Side-chain substitutions in a nanobody against a cyclic nucleotide-binding protein

The target, a cyclic nucleotide-binding domain-containing protein from Syntrophobacteraceae: MIHSEELRQSPFLADFTESDIAHLAQIALPTRWRPGEAIFSARSPAKYLYILKSGSILLCFPNGRSFVVREPGQLLGWSSLVSPFHYTATGLCLTESTLFQFPNSELYKLFQMDAGLGQRVMQKIAAIMQERKPYRTREIRA

The starting nanobody: DVQLVESGGGLVQPGGSLRLSCAASESISGVIFMAWYRQGPGEQRELVAVIIKNGTTFYADSVKGRFTISRDNAKNMVYLLMSNLRPEDTAVYYCNREGKPPWGQGTQVTVSS

Predicted complex (target, then binder):
Amino acid sequence: MIHSEELRQSPFLADFTESDIAHLAQIALPTRWRPGEAIFSARSPAKYLYILKSGSILLCFPNGRSFVVREPGQLLGWSSLVSPFHYTATGLCLTESTLFQFPNSELYKLFQMDAGLGQRVMQKIAAIMQERKPYRTREIRA
Amino acid sequence: DVQLVESGGGLVQPGGSLRLSCAASESISGVIFMAWYRQGPGEQRELVAVIIKNGTTFYADSVKGRFTISRDNAKNMVYLLMSNLRPEDTAVYYCNREGKPPWGQGTQVTVSS
């Protein structure tokens, strides 16, 4: 678990109440990653959602596209909460990085107790999916 | 499992050049990224260079401007051209696919006067 203040600066969480942030902070785990480690792999079962605290993560898509996530508070691994629950990209750590890790099982427990929070999270994920759609959808018949 | 065999290492003087090769036992054309890592004595393995499926490359700051990664999908080969080598580049160099096992035996690069 982490301190609520560490989540407040995330643009993903900008519209969330103090209570929402506190509950998310209770399940979050700080993780540290070295350059060259794959935090998650494309097409693998997605068990974790992540929020970047610091560092740089390269998202590499099966269609050959990529981009770097380096702004603190950005969301990674939204696939852990959306069918078919498999990562759509590989997250490669480019520099020493710290991410807040959220087990999807703990998030589901929280959403079962607070459906409003679950709806807010899923709405934010839908926005991210649309923003990142060009990186996922241009792979043609390989 | 894909086998990766690194070669091309050796002893070289500072300022010298080497070209490392990586032969893959299976096609690499669909692999999301290939990368070179290196590991010095008593150190942890570190990322050196990445080449994405579409040809985009990324480099560790310590090697930018001196090293070039490339791939030849027809031959299932990945290369690392190393120029202007320094003693701190001394390490075992590993080729890898997508940042996960299996790892090859690596190839030793030694830079000394």

The site spans target strands bearing L58, C60, V68 and L92, together with the loops around G36 and P62. In the binder, I32 and F33 of CDR1 lie against target C60, while CDR2 stretches from target P62 and G64 across to L58 and V68. Binder framework residues Y37, Q44 and L47 meet the target loop from R34 to G36. Numbering is sequential along each chain and follows no antibody scheme.

All structures and outcomes here are predictions from a structural model, plausible but untested by experiment. Each variant is made from the running best and compared with it.

If the binder undergoes I32→V in CDR1, its complex with the target is predicted to form less readily. The isoleucine rests against target C60 and P62, whereas the valine variant cannot be placed reliably. Valine is one carbon shorter and may fall short of this nonpolar patch. I32 stays.

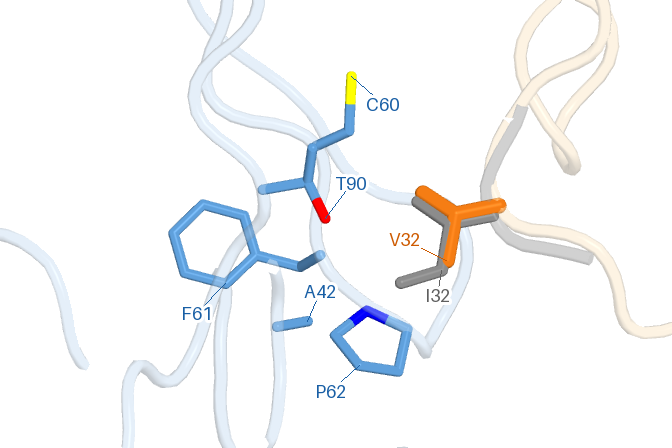
I32→V near target C60, F61 and P62, with the old side chain in gray, the new one in orange and target residues in blue. Only one of the repeated predictions is pictured each time, with dashes for its possible hydrogen bonds; the text follows the consensus of the predictions, so the two can differ.

When introduced into this binder, G99→A in CDR3 greatly improves predicted binding. The glycine only grazes target G36 and A38. Alanine also brushes target L92, and binder F33 gains a contact with target T90. These changes seem small for so large an effect, so the methyl group may also help by restricting a flexible backbone. This variant becomes the running best.

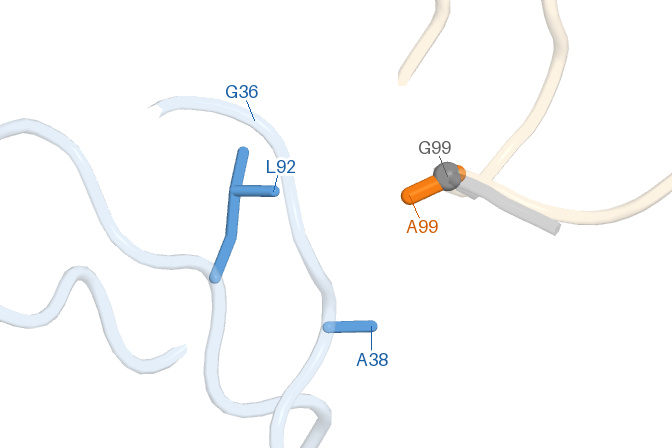
G99→A beside target G36, A38 and L92.

Relative to the running best, V50→F in CDR2 is expected to make the nanobody a far poorer binder. The valine sits against target L92, and with phenylalanine the model finds no dependable arrangement of the complex. Both side chains are hydrophobic, so the likely difficulty is room for the ring. V50 is kept.

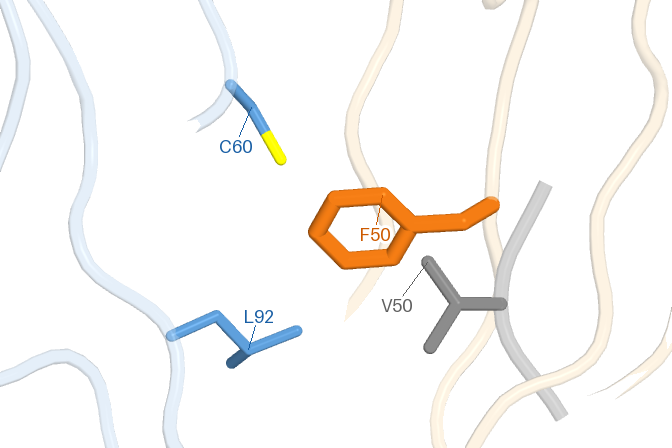
V50→F beside target C60 and L92.

If the binder undergoes I32→R, the complex is expected to form far less readily. The isoleucine's fit against target C60 and P62 gives way to an uncertain placement of the whole binder. A long, charged side chain probably suits this nonpolar spot badly, and the substitution is dropped.

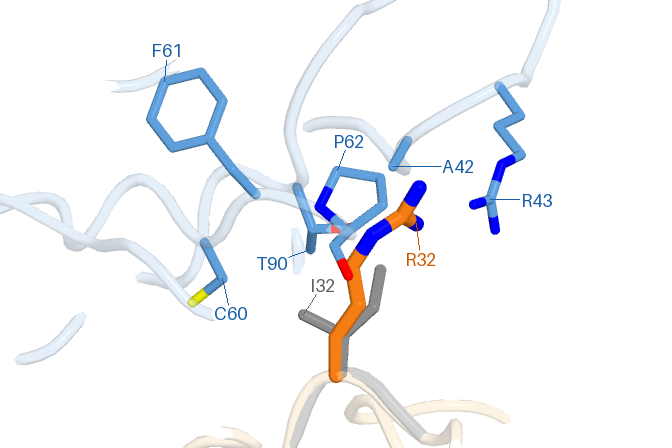
I32→R, superimposed on the earlier design's pose, near target R43, C60 and P62.

Introducing F58→L in CDR2 impairs predicted binding. In the running best, the ring spans target L58, V68 and L94, but the leucine reaches only target L58. Binder A99 settles more closely against target A38, which apparently does not make up for the lost coverage. The phenylalanine stays.

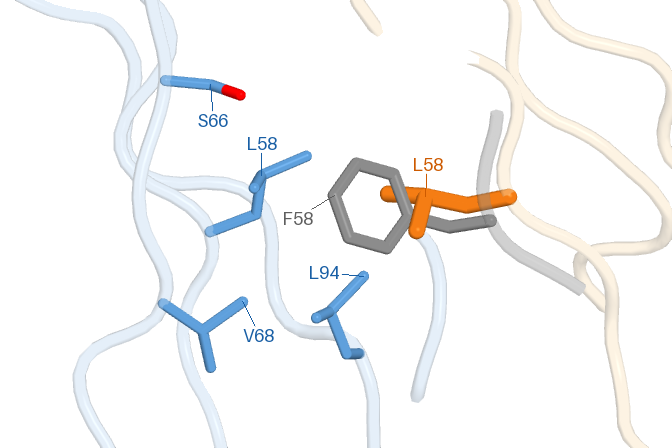
Binder F58→L among target L58, S66, V68 and L94.

Relative to the running best, I32→F with V50→I gives a far poorer binder in the model. The original residues meet target C60 and P62, and target L92, respectively, but the variant has no trustworthy pose. Both substitutions add bulk and either could cause crowding, so neither can be singled out. Both are discarded.

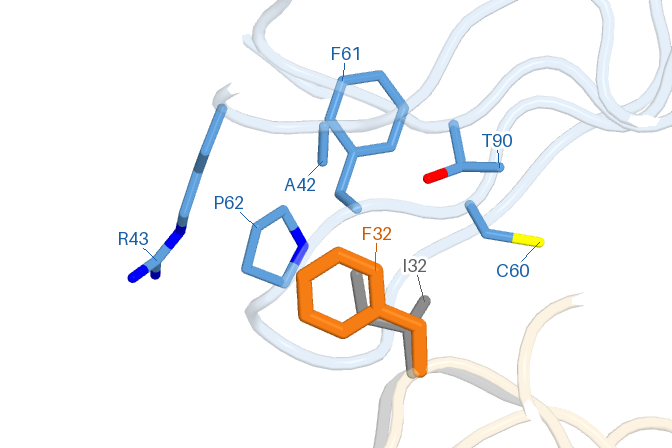
I32→F near target C60, F61 and P62.

If the binder undergoes A99→M, the complex is predicted to form far less readily. Alanine lightly touches target G36, A38 and L92, while the methionine variant cannot be positioned with confidence. The long side chain may be hard to accommodate beside this target loop. A99 remains.

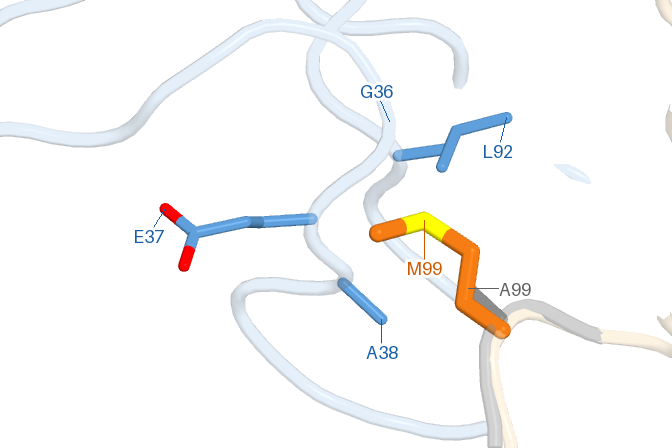
A99→M, superimposed on the earlier design's pose, near target G36, A38 and L92.

Introduced together, I52→Q and F58→Y in CDR2 improve predicted binding. The isoleucine lies against target C60 and G64, whereas glutamine leans on target L58 and hydrogen-bonds to S66. Tyrosine gives up the phenylalanine's contacts with target L58 and V68, but stays against L94 and hydrogen-bonds to its backbone. Binder I32 also picks up target F61. Polar groups that find partners may explain the gain, though the credit cannot be divided. The pair is carried forward.

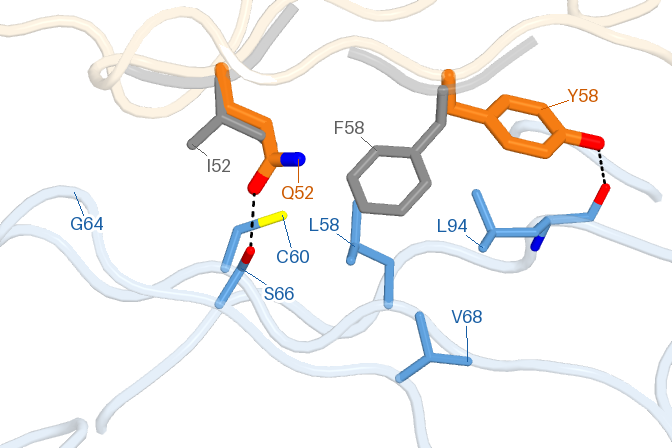
Binder I52→Q and F58→Y among target L58, C60, S66, V68 and L94.

Relative to the running best, A99→V yields an equivalent binder in the model. Valine presses against target A38, where alanine makes only glancing contact with G36, A38 and L92. A small branched side chain evidently fits, but the closer contact brings no clear benefit, and alanine is retained.

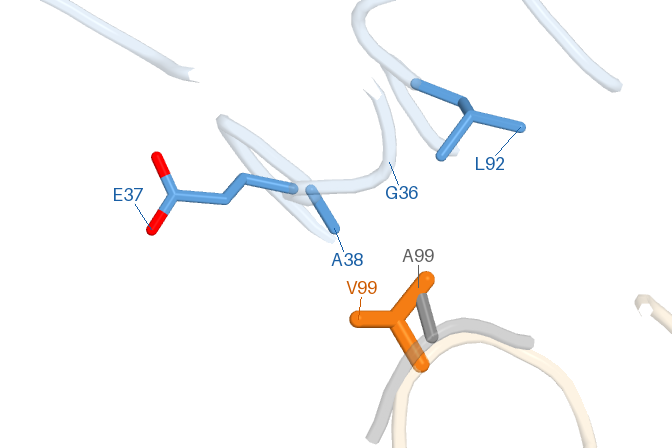
A99→V beside target G36, A38 and L92.

If the binder undergoes Q52→L and Y58→I, the complex is expected to form about as readily. The hydrogen bonds to target S66 and the L94 backbone disappear. Instead the leucine meets target C60 and the isoleucine meets target L58, while binder L47 loses touch with target P35. Nonpolar contact may offset the lost bonds, which suggests that they are not essential. The running best is unchanged.

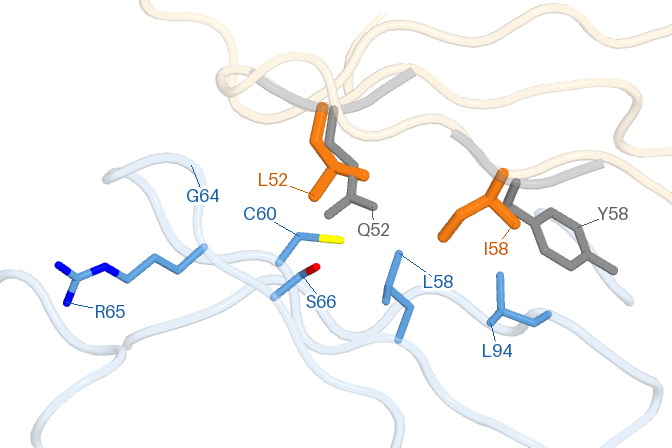
Binder Q52→L and Y58→I near target L58, C60, S66 and L94.

When introduced alone, Q52→M improves predicted binding. Methionine gives up the glutamine's contact with target L58 and its hydrogen bond to S66, and lies along target C60, G64 and S66. Its flexible, nonpolar chain plausibly follows this surface well. Neighbors adjust too: binder L47 reaches target L94, K53 reaches target N63, and I32 leaves target F61. Binder Y58 meets target L58 and trades its hydrogen bond with the L94 backbone for one with S66. This variant becomes the running best.

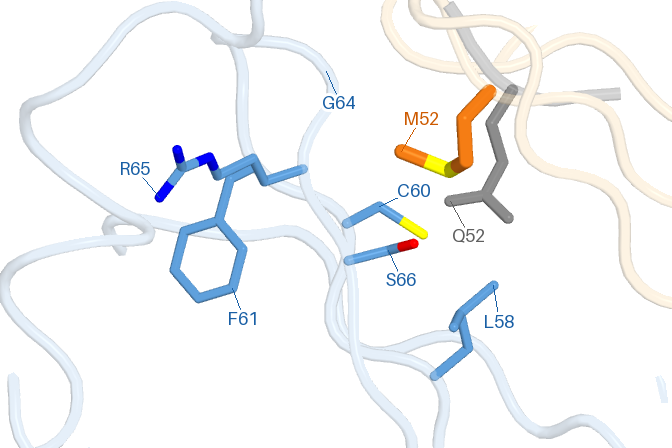
Q52→M near target L58, C60, G64 and S66.

Relative to the running best, M52→T with N54→Q in CDR2 makes a poorer binder in the model. The short threonine only skims target C60, G64 and S66. Glutamine touches target G64 and R65 but lacks the asparagine's hydrogen bond to the G64 backbone, and binder K53 loses target N63. Looser packing, the missing bond or both could be responsible. Neither substitution is kept.

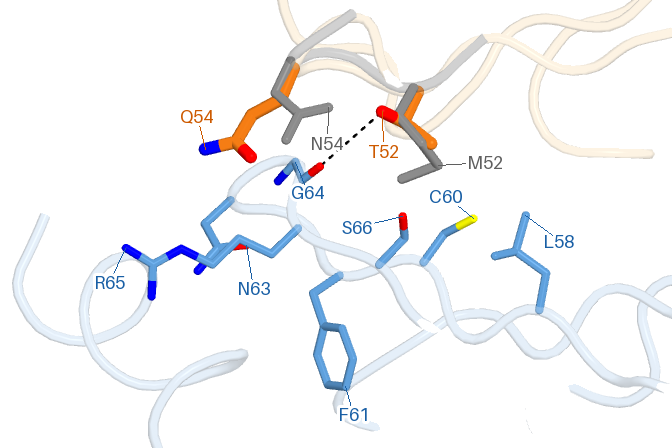
M52→T and N54→Q near target C60, G64, R65 and S66.

If the binder undergoes F33→G in CDR1, the complex is predicted to form far less readily. The phenylalanine covers target C60, T90 and L92. Glycine makes no lasting contact, and the binder adopts a different pose, which suggests that the ring helps fix its orientation. F33 stays.

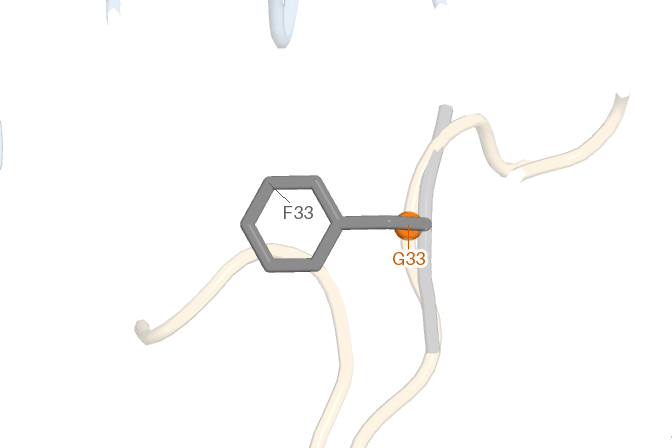
F33→G, with the earlier binder superimposed on the variant's pose and no target residue near enough to draw.

Introducing T56→S in CDR2 together with A99→V has essentially no effect on predicted binding. Serine, like threonine, only brushes target S66, and the valine again rests on target A38. Since A99→V alone was also neutral in an earlier design, the threonine's methyl group probably matters little. The running best stands.

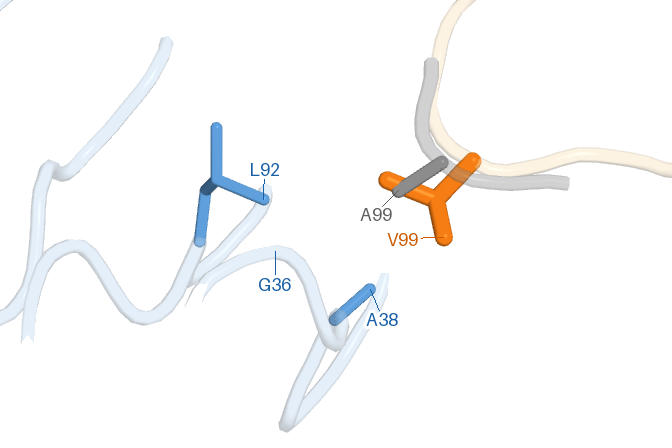
A99→V near target G36, A38 and L92.

Relative to the running best, F33→L with Y58→M is expected to give a far poorer binder. The pose changes, and the two positions roughly exchange partners. Binder residue 33 moves from target C60, T90 and L92 to L58 and L94, while binder residue 58 leaves target L58, S66, V68 and L94 for C60 and T90. Loss of the F33 ring is a plausible cause, given the glycine variant, but is not isolated here. Both aromatic residues are retained.

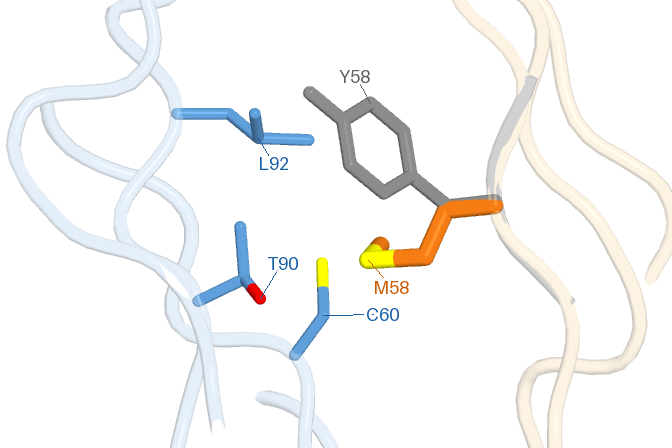
Binder Y58→M near target C60, T90 and L92, with the earlier binder superimposed on the variant's pose.

If the binder undergoes A99→Y, the complex is predicted to form less readily. Tyrosine lies against target G36, E37 and A38, making fuller contact than alanine, so contact alone does not explain the decline. A large side chain may carry a steric cost here, although the contacts do not reveal why tyrosine fares less badly than methionine did. Alanine stays.

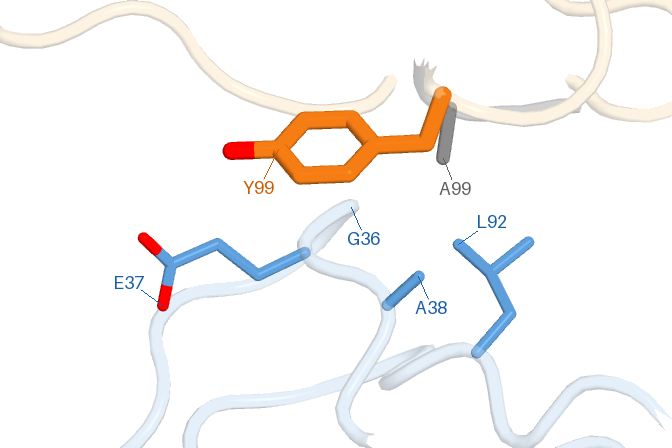
A99→Y beside target G36, E37, A38 and L92.

The best design overall carries I52→M, F58→Y and G99→A. It has a confidently modelled interface and is predicted to bind far better than the starting nanobody.

Its sequence: DVQLVESGGGLVQPGGSLRLSCAASESISGVIFMAWYRQGPGEQRELVAVIMKNGTTYYADSVKGRFTISRDNAKNMVYLLMSNLRPEDTAVYYCNREAKPPWGQGTQVTVSS

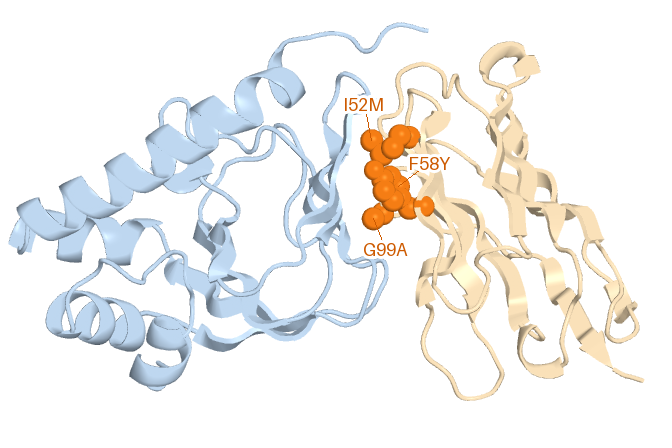
The final complex, with the target in pale blue, the binder in pale orange and the side chains that differ from the start as orange spheres.

For this target, the predictions favor a closely fitted hydrophobic center: binder I32 against target C60 and P62, the F33 ring over target C60, T90 and L92, and a compact valine at binder position 50. Position 52 does best with flexible methionine along target C60, G64 and S66. At binder position 58, tyrosine spans target L58, V68 and L94 and offers a hydrogen bond to S66, although isoleucine is tolerated alongside leucine at 52. Position 99 favors a small side chain, alanine or valine, over glycine.

Around this center, the favored design keeps hydrogen bonds from binder Y37, K53 and N54 to the target backbone, and from Q44 to target R34, although none is tested in isolation. The predictions argue against shortening or charging residue 32, removing the ring at 33, placing a ring at 50, and putting a large side chain at 99.